Side-Chain Swaps in an Antibody Against an ArpU Family Regulator

The target is an ArpU family transcriptional regulator from Paenibacillus, or possibly one domain of it. Its site combines helices and loops, with hydrophobic side chains lying among charged ones. The binder is an antibody Fv with a heavy and a light chain.

Target sequence: MDAKEMKTAIEKVFKSYRFHSFLNRIDVAEIPEEARLCKAIDEVVSNLDPDEQLLIRERYMKRERITDTQVYSFAFEPSISAVTYMKIRSRAFEKLLYAFSNMGLLAGEGRA

Starting design: VH: EVTLKESGPALVKPTQTLTLTCTFSGFSAFFDLSEFGWIRQPPGKALEWLANIGYGDKKAYNPSLKNRLTISKDTSKNQVVLTMTNMDPVDTATYYCARVIMRAFGVWGQGTMVTVSS VL: DIQMTQSPSSLSASVGDRVTITCLASEDINKKLAWYQQKPGKAPKLLIYAASTLSSGVPSRFSGSGSGTDYTLTISSLQPEDFATYYCQQGYSSVWTFGGGTKVEIK

The predicted pose of the binder on its target:
Amino acid sequence: MDAKEMKTAIEKVFKSYRFHSFLNRIDVAEIPEEARLCKAIDEVVSNLDPDEQLLIRERYMKRERITDTQVYSFAFEPSISAVTYMKIRSRAFEKLLYAFSNMGLLAGEGRA
Amino acid sequence: EVTLKESGPALVKPTQTLTLTCTFSGFSAFFDLSEFGWIRQPPGKALEWLANIGYGDKKAYNPSLKNRLTISKDTSKNQVVLTMTNMDPVDTATYYCARVIMRAFGVWGQGTMVTVSS
Amino acid sequence: DIQMTQSPSSLSASVGDRVTITCLASEDINKKLAWYQQKPGKAPKLLIYAASTLSSGVPSRFSGSGSGTDYTLTISSLQPEDFATYYCQQGYSSVWTFGGGTKVEIK
Repeated sequence: MDAKEMKTAIEKVFKSYRFHSFLNRIDVAEIPEEARLCKAIDEVVSNLDPDEQLLIRERYMKRERITDTQVYSFAFEPSISAVTYMKIRSRAFEKLLYAFSNMGLLAGEGRA
Repeated sequence: EVTLKESGPALVKPTQTLTLTCTFSGFSAFFDLSEFGWIRQPPGKALEWLANIGYGDKKAYNPSLKNRLTISKDTSKNQVVLTMTNMDPVDTATYYCARVIMRAFGVWGQGTMVTVSS
Repeated sequence: DIQMTQSPSSLSASVGDRVTITCLASEDINKKLAWYQQKPGKAPKLLIYAASTLSSGVPSRFSGSGSGTDYTLTISSLQPEDFATYYCQQGYSSVWTFGGGTKVEIK
């Protein structure tokens, strides 16, 4: 999987995560396996390095998400460069791809 | 529990093509991203893996049946479809669909019995 | 293909017995090994994945162990509801394979 495909795949997982969060807020989330998947996603993110967690939560997980530029300019204190931001994101995505593949999401793409 | 359900004909004549549909019911957030498989079991015999389909239409087939099997996924209908050509009485079995987790089948449908006879 | 040799093919045991079922892979499968329980007329149920991780809701009397090619399912104290057929399955390669099954019967 190349870097563009990896980014697209990871973004789709978080889109599904946010959609499940919406279903849960309106009390129509009725699939226990998907609730467990979302809990597992929370657990995986909580075990990322602190800078990776900040990036993933602010950019991809929160209901009111902010842009890439807003994350590295305002969410990081002190702010970081776009290059550093992309390095942090790439490391996070590689870890997430591995974890998600093991959860039966993005099948085979993170396996050793 | 709202899960997977197999549907298709209970009886198929030899040489015909079998089409089985696995429907994932409920409001699914993760269907497109998920991996699914098909497994069969002849009466009184062991489980036999047939095929998997995952994210991005990535597929794998049992090599002994590879030229007879086609697996597809229709995200708009939350369905996984298995097609098996040139059916024979030895293909008489219960056919299961299942959702993959951790390289295993975590959630199974109830199964559908398919009999192949004249 | 990775062949999975499961033994014994059947066994008889009493309630309270310790039961051990083995699964031998033809090559190293790096703990990508699952165990299933199947009762007559029912779909299989996942017991253990990743060689040793219990699936949600599975009683703690079930345990899995092993690495490389050799894997074991253990039932520490057999209960009446545990009389069933058990299967192992490798998910290491792109081609998945099941063991031949072990039928656990009342003695």

All structures and binding outcomes here are computed rather than measured. Numbering runs sequentially along each chain, and binder residues are marked heavy or light.

At the start, heavy F30 in CDR-H1 nestles among target S16, E34, L37, C38, I41 and L105. Heavy Y55 in CDR-H2 rests against target A9, K12 and L106, while heavy L33 and E35 form backbone hydrogen bonds with the target's C-terminal loop.

1. Once light S55E is made, the binder is predicted to grip the target more tightly than the starting design does. The serine, in CDR-L2, has no lasting contact with the target. Glutamate is longer and negatively charged, and it forms a salt bridge with target R36, which probably accounts for the gain. New packing also appears at target R111 and A112. The swap is kept.

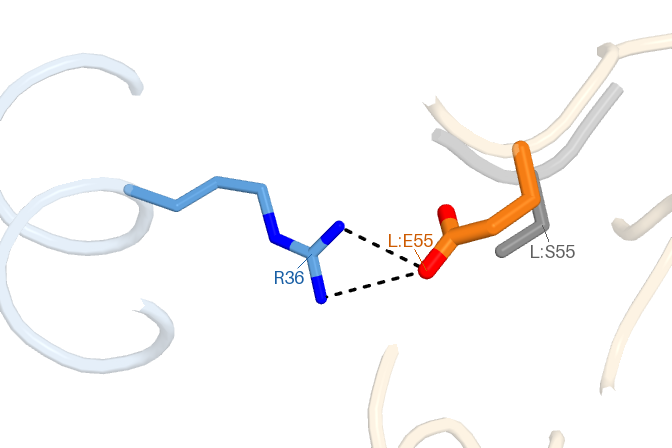
Light S55E is shown with target R36, with the old side chain in gray, the new one in orange and the target in blue. Only one of the repeated predictions is pictured each time, with dashes for its possible hydrogen bonds; the text follows the consensus of the predictions, so the two can differ.

2. In silico, heavy A29G with heavy F30Y should lower affinity far below that of the best design so far. Glycine keeps the backbone hydrogen bonds but gives up alanine's contact with target H20. Tyrosine loses phenylalanine's contact with target C38 and its backbone hydrogen bond to target E34, and the binder shifts position. A hydroxyl may fit poorly in this largely hydrophobic pocket, and glycine may loosen CDR-H1, but the effects cannot be separated. Both swaps are dropped.

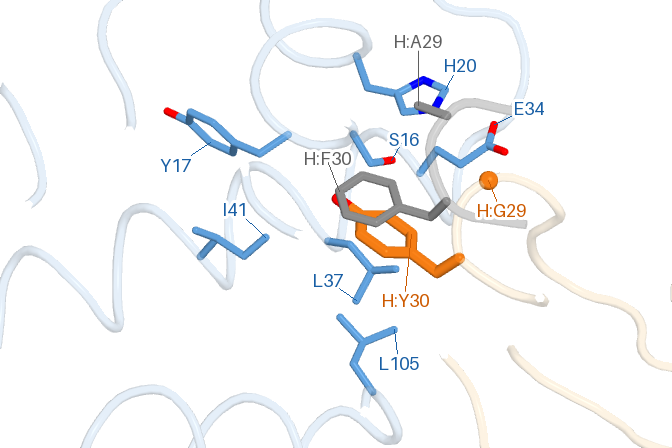
Heavy A29G and F30Y appear with target S16, Y17, H20, E34, L37, I41 and L105.

3. Swap in heavy S28L and the mutant is expected to bind much like the best design so far. Serine at this CDR-H1 position forms a hydrogen bond with target E34, whereas leucine lies against target I31 and E34. The added packing may roughly repay the lost polar contact. Serine stays.

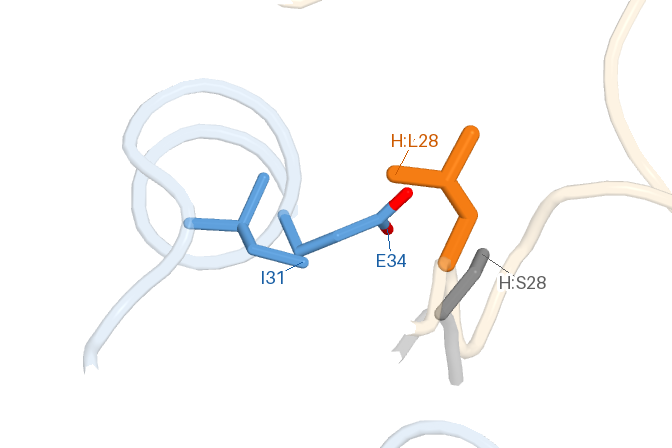
Heavy S28L is drawn beside target I31 and E34.

4. Owing to heavy Y55E, the modelled complex weakens greatly. Glutamate makes a salt bridge with target K12, but the ring's packing against target A9, K12 and L106 disappears. Heavy L33 and E35 also lose their backbone bonds to the target's C-terminal loop. A charge pair seems a poor substitute for a broad aromatic surface here, and the swap is discarded.

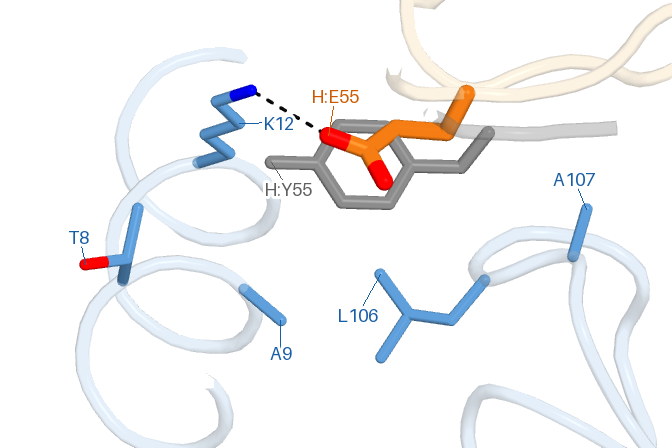
Heavy Y55E is shown among target T8, A9, K12, L106 and A107.

5. Once heavy F30K is made, the predicted interaction is severely undermined. The mutant cannot be placed reliably on the target, so its new contacts are unknown. Phenylalanine fills a pocket lined partly by target L37, I41 and L105, and burying a charged lysine there would probably be costly. Phenylalanine is retained.

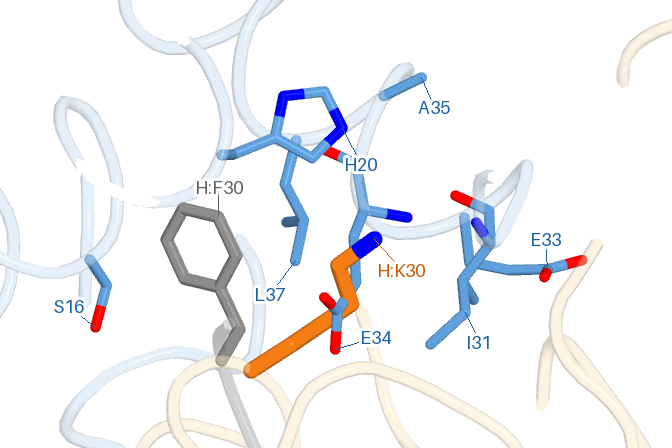
Heavy F30K is laid onto the earlier design's pose, near target residues including S16, H20, E34 and L37.

6. In terms of predicted binding, heavy Y55A is a large step backward from the best design so far. Alanine still touches target L106 but cannot reach A9 or K12, and packing elsewhere against target R111 and A112 is lost. As with glutamate, removal of the ring is the likely cause. The swap is set aside.

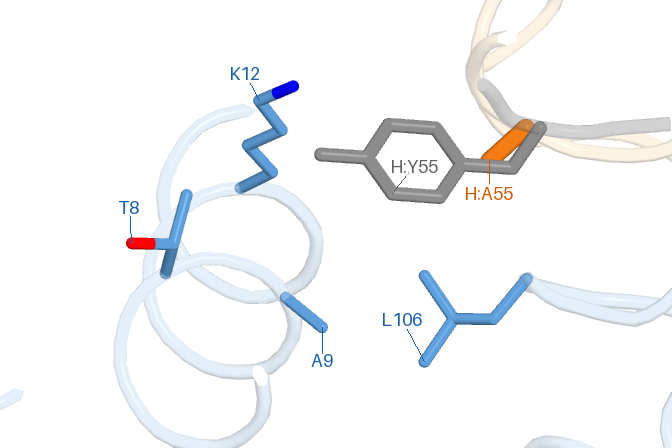
Heavy Y55A appears with target T8, A9, K12 and L106.

7. Once heavy S28M and heavy I101L are made, the binder is expected to grip more tightly than the best design so far. Methionine trades serine's hydrogen bond to target E34 for contact with target I31. In CDR-H3, isoleucine only grazes target R36, M103 and G104, whereas leucine, which branches farther from the backbone, settles against target E33 and L37. Heavy Y55 also gains a hydrogen bond to target K12. Better packing is a plausible explanation, though neither swap can be credited alone. Both are carried forward.

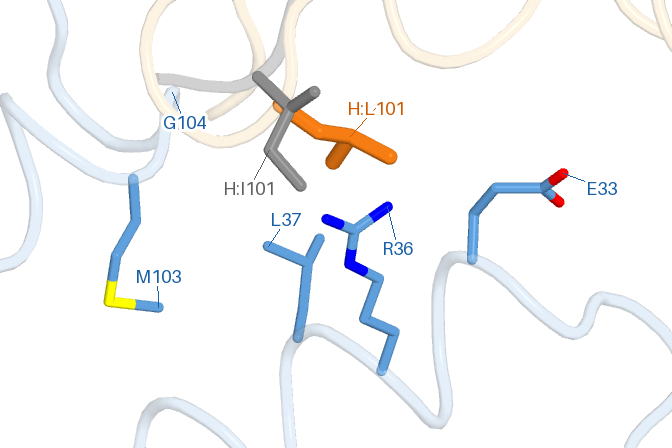
Heavy I101L is drawn with target E33, R36, L37, M103 and G104.

8. In silico, heavy G54Y should lower affinity sharply. Glycine in CDR-H2 just brushes target A107, and tyrosine, for all its bulk, only skims A107 and G108. Meanwhile CDR-H3 loses the salt bridge from heavy R99 to target E34, the packing of heavy L101 against target L37, and the backbone bond from heavy M102 to target M103. The ring may disturb how the binder's loops sit while adding little contact of its own. Glycine stays.

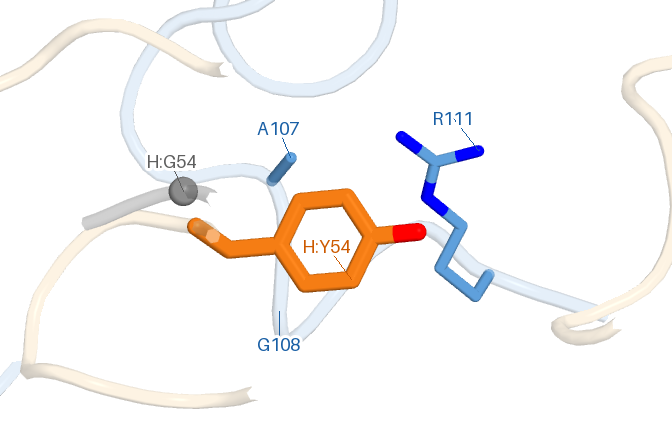
Heavy G54Y is shown near target A107, G108 and R111.

9. Swap in heavy Y55F and the mutant ends up a much weaker binder in the prediction. Phenylalanine preserves the packing against target A9, K12 and L106, but the hydrogen bond to K12 goes, as does a backbone bond with target A107. CDR-H3 also loses its links to target E34 and M103. Taken with the glutamate and alanine mutants, this suggests that the position needs both ring and hydroxyl. Tyrosine is retained.

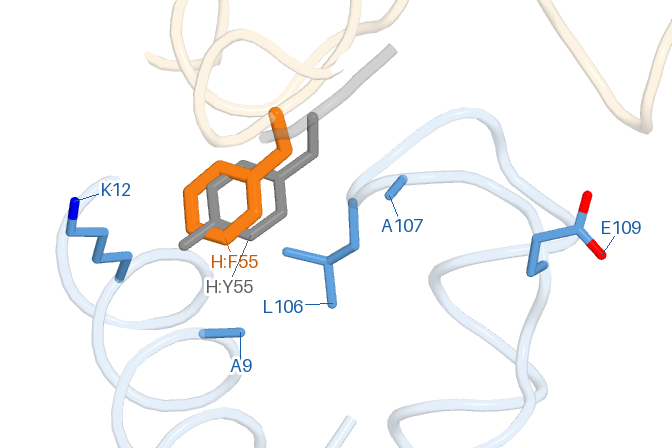
Heavy Y55F appears among target A9, K12, L106, A107 and E109.

10. Owing to light Y49F, the complex is predicted to weaken. This framework tyrosine makes only glancing contact with target R36, and phenylalanine makes no persistent contact at all. The hydroxyl may suit the polar surroundings of the arginine, but so small a change in contacts does not fully explain the result. The swap is dropped.

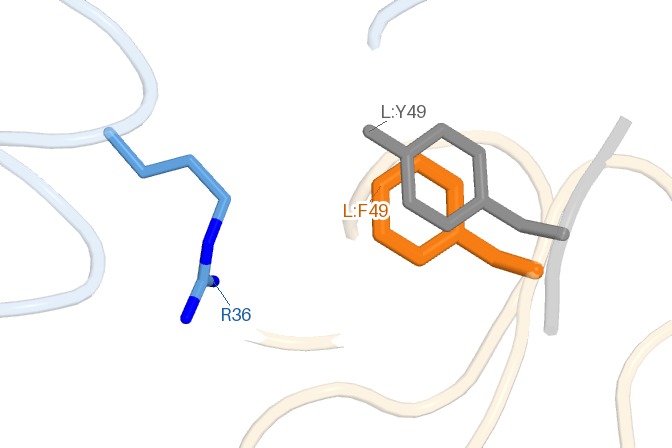
Light Y49F is drawn beside target R36.

11. Once heavy V107A is made, the computed interaction is preserved at about the strength of the best design so far. Valine in CDR-H3 leans on target E33, which the shorter alanine hardly reaches. Elsewhere, heavy K58 gains a salt bridge with target E109. Either the valine contact is worth little or the bridge offsets its loss. With no clear gain, valine stays.

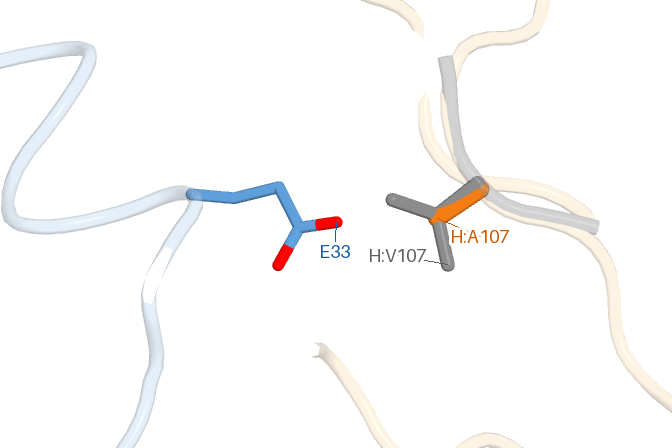
Heavy V107A is shown with target E33.

12. In terms of predicted binding, heavy L101F is an improvement over the best design so far. Leucine touches target E33 and L37, while phenylalanine keeps L37 and exchanges E33 for R36. A flat ring can lie along an arginine side chain while also covering a leucine, which may explain its advantage at this position. The swap is kept.

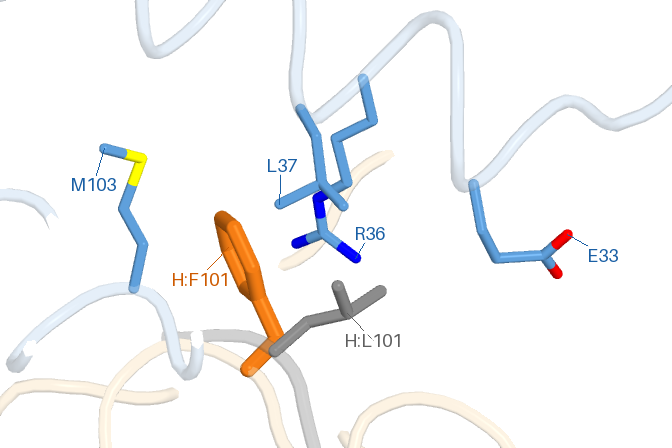
Heavy L101F appears with target E33, R36, L37 and M103.

13. Once heavy M28S and heavy M102V are made, the binder is predicted to grip more loosely than the best design so far. Serine gives up methionine's contact with target I31 without recovering its earlier hydrogen bond. In CDR-H3, valine loses the packing against target M103, and its backbone bond moves to target N102. Heavy F30 also loses its backbone bond to target E34. Shorter side chains seem to cost useful contact, though either swap could be responsible. Both methionines remain.

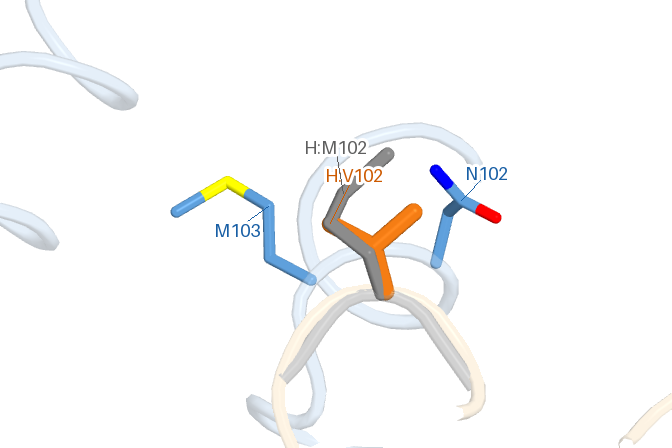
Heavy M102V is drawn near target N102 and M103.

14. In silico, heavy A60F should raise affinity for the target. Alanine at this CDR-H2 position has no stable partner, whereas phenylalanine reaches target R111 in the C-terminal loop. An aromatic face suits arginine's flat, positively charged end, and this contact apparently outweighs the one lost between heavy K58 and target G108. The swap is carried forward.

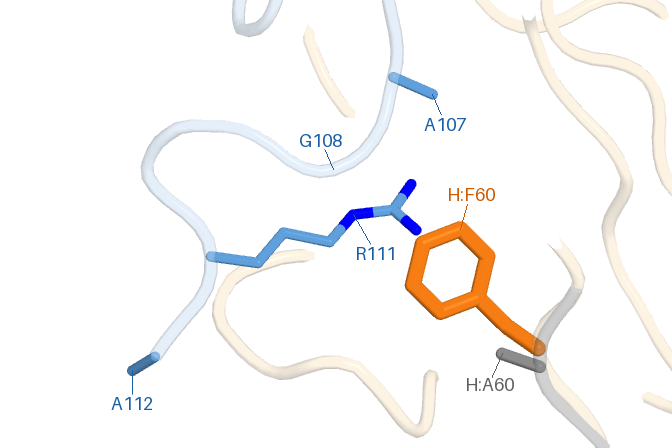
Heavy A60F is shown with target A107, G108, R111 and A112.

15. Swap in heavy R99K and heavy M102H, both in CDR-H3, and the predicted result is a weaker binder. Arginine forms a salt bridge with target E34, while lysine pairs with target E33 instead. Histidine keeps methionine's packing and backbone bond with target M103 but loses contact with target N102. The redirected bridge, the reduced packing or both may be the cause, and neither swap is kept.

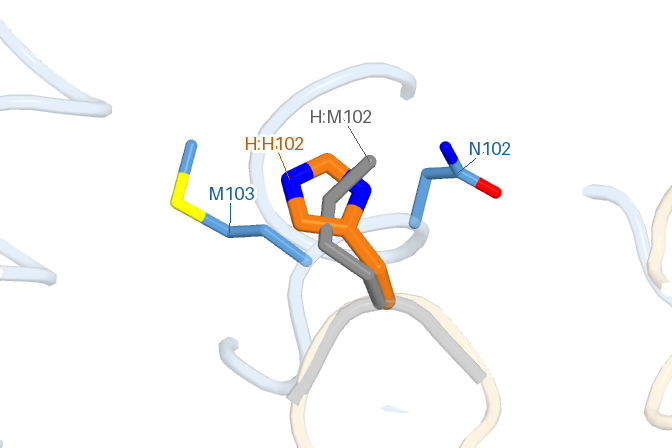
Heavy M102H appears beside target N102 and M103.

The best design overall is mutant 14, which carries light S55E and heavy S28M, A60F and I101F. It is predicted to bind far better than the starting design, and its interface is modelled with confidence.

Final design: VH: EVTLKESGPALVKPTQTLTLTCTFSGFMAFFDLSEFGWIRQPPGKALEWLANIGYGDKKFYNPSLKNRLTISKDTSKNQVVLTMTNMDPVDTATYYCARVFMRAFGVWGQGTMVTVSS VL: DIQMTQSPSSLSASVGDRVTITCLASEDINKKLAWYQQKPGKAPKLLIYAASTLESGVPSRFSGSGSGTDYTLTISSLQPEDFATYYCQQGYSSVWTFGGGTKVEIK

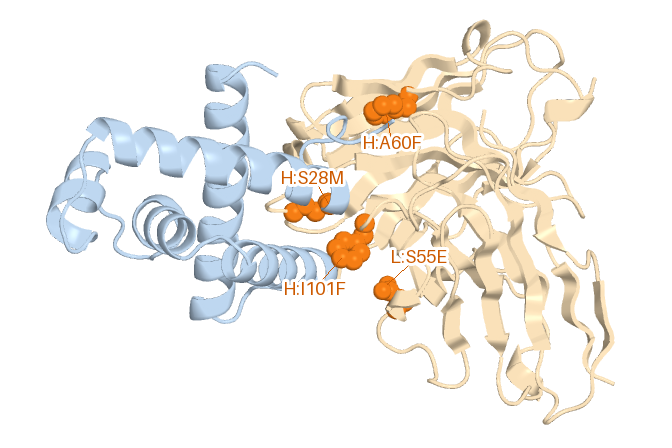
The whole final complex is shown with the target in pale blue, the binder in pale orange and the side chains that differ from the start as orange spheres.

Against this target, the predictions favor two aromatic anchors: phenylalanine at heavy 30, in the pocket around target L37, I41 and L105, and tyrosine at heavy 55, offering both ring and hydroxyl to target K12. Around them, they favor partners for the target's arginines, with glutamate at light 55 and phenylalanine at heavy 101 meeting R36, and phenylalanine at heavy 60 meeting R111. Methionines at heavy 28 and 102 and arginine at heavy 99 also appear useful, although that evidence comes from paired swaps. Heavy 107 tolerates a smaller side chain.

The predictions disfavor a charge at heavy 30, loss of the ring or hydroxyl at heavy 55, a bulky ring at heavy 54 and loss of the hydroxyl at light 49. The designs expected to bind best add contacts around the anchors while preserving the backbone hydrogen bonds from heavy L33, E35 and M102 to the target's C-terminal stretch.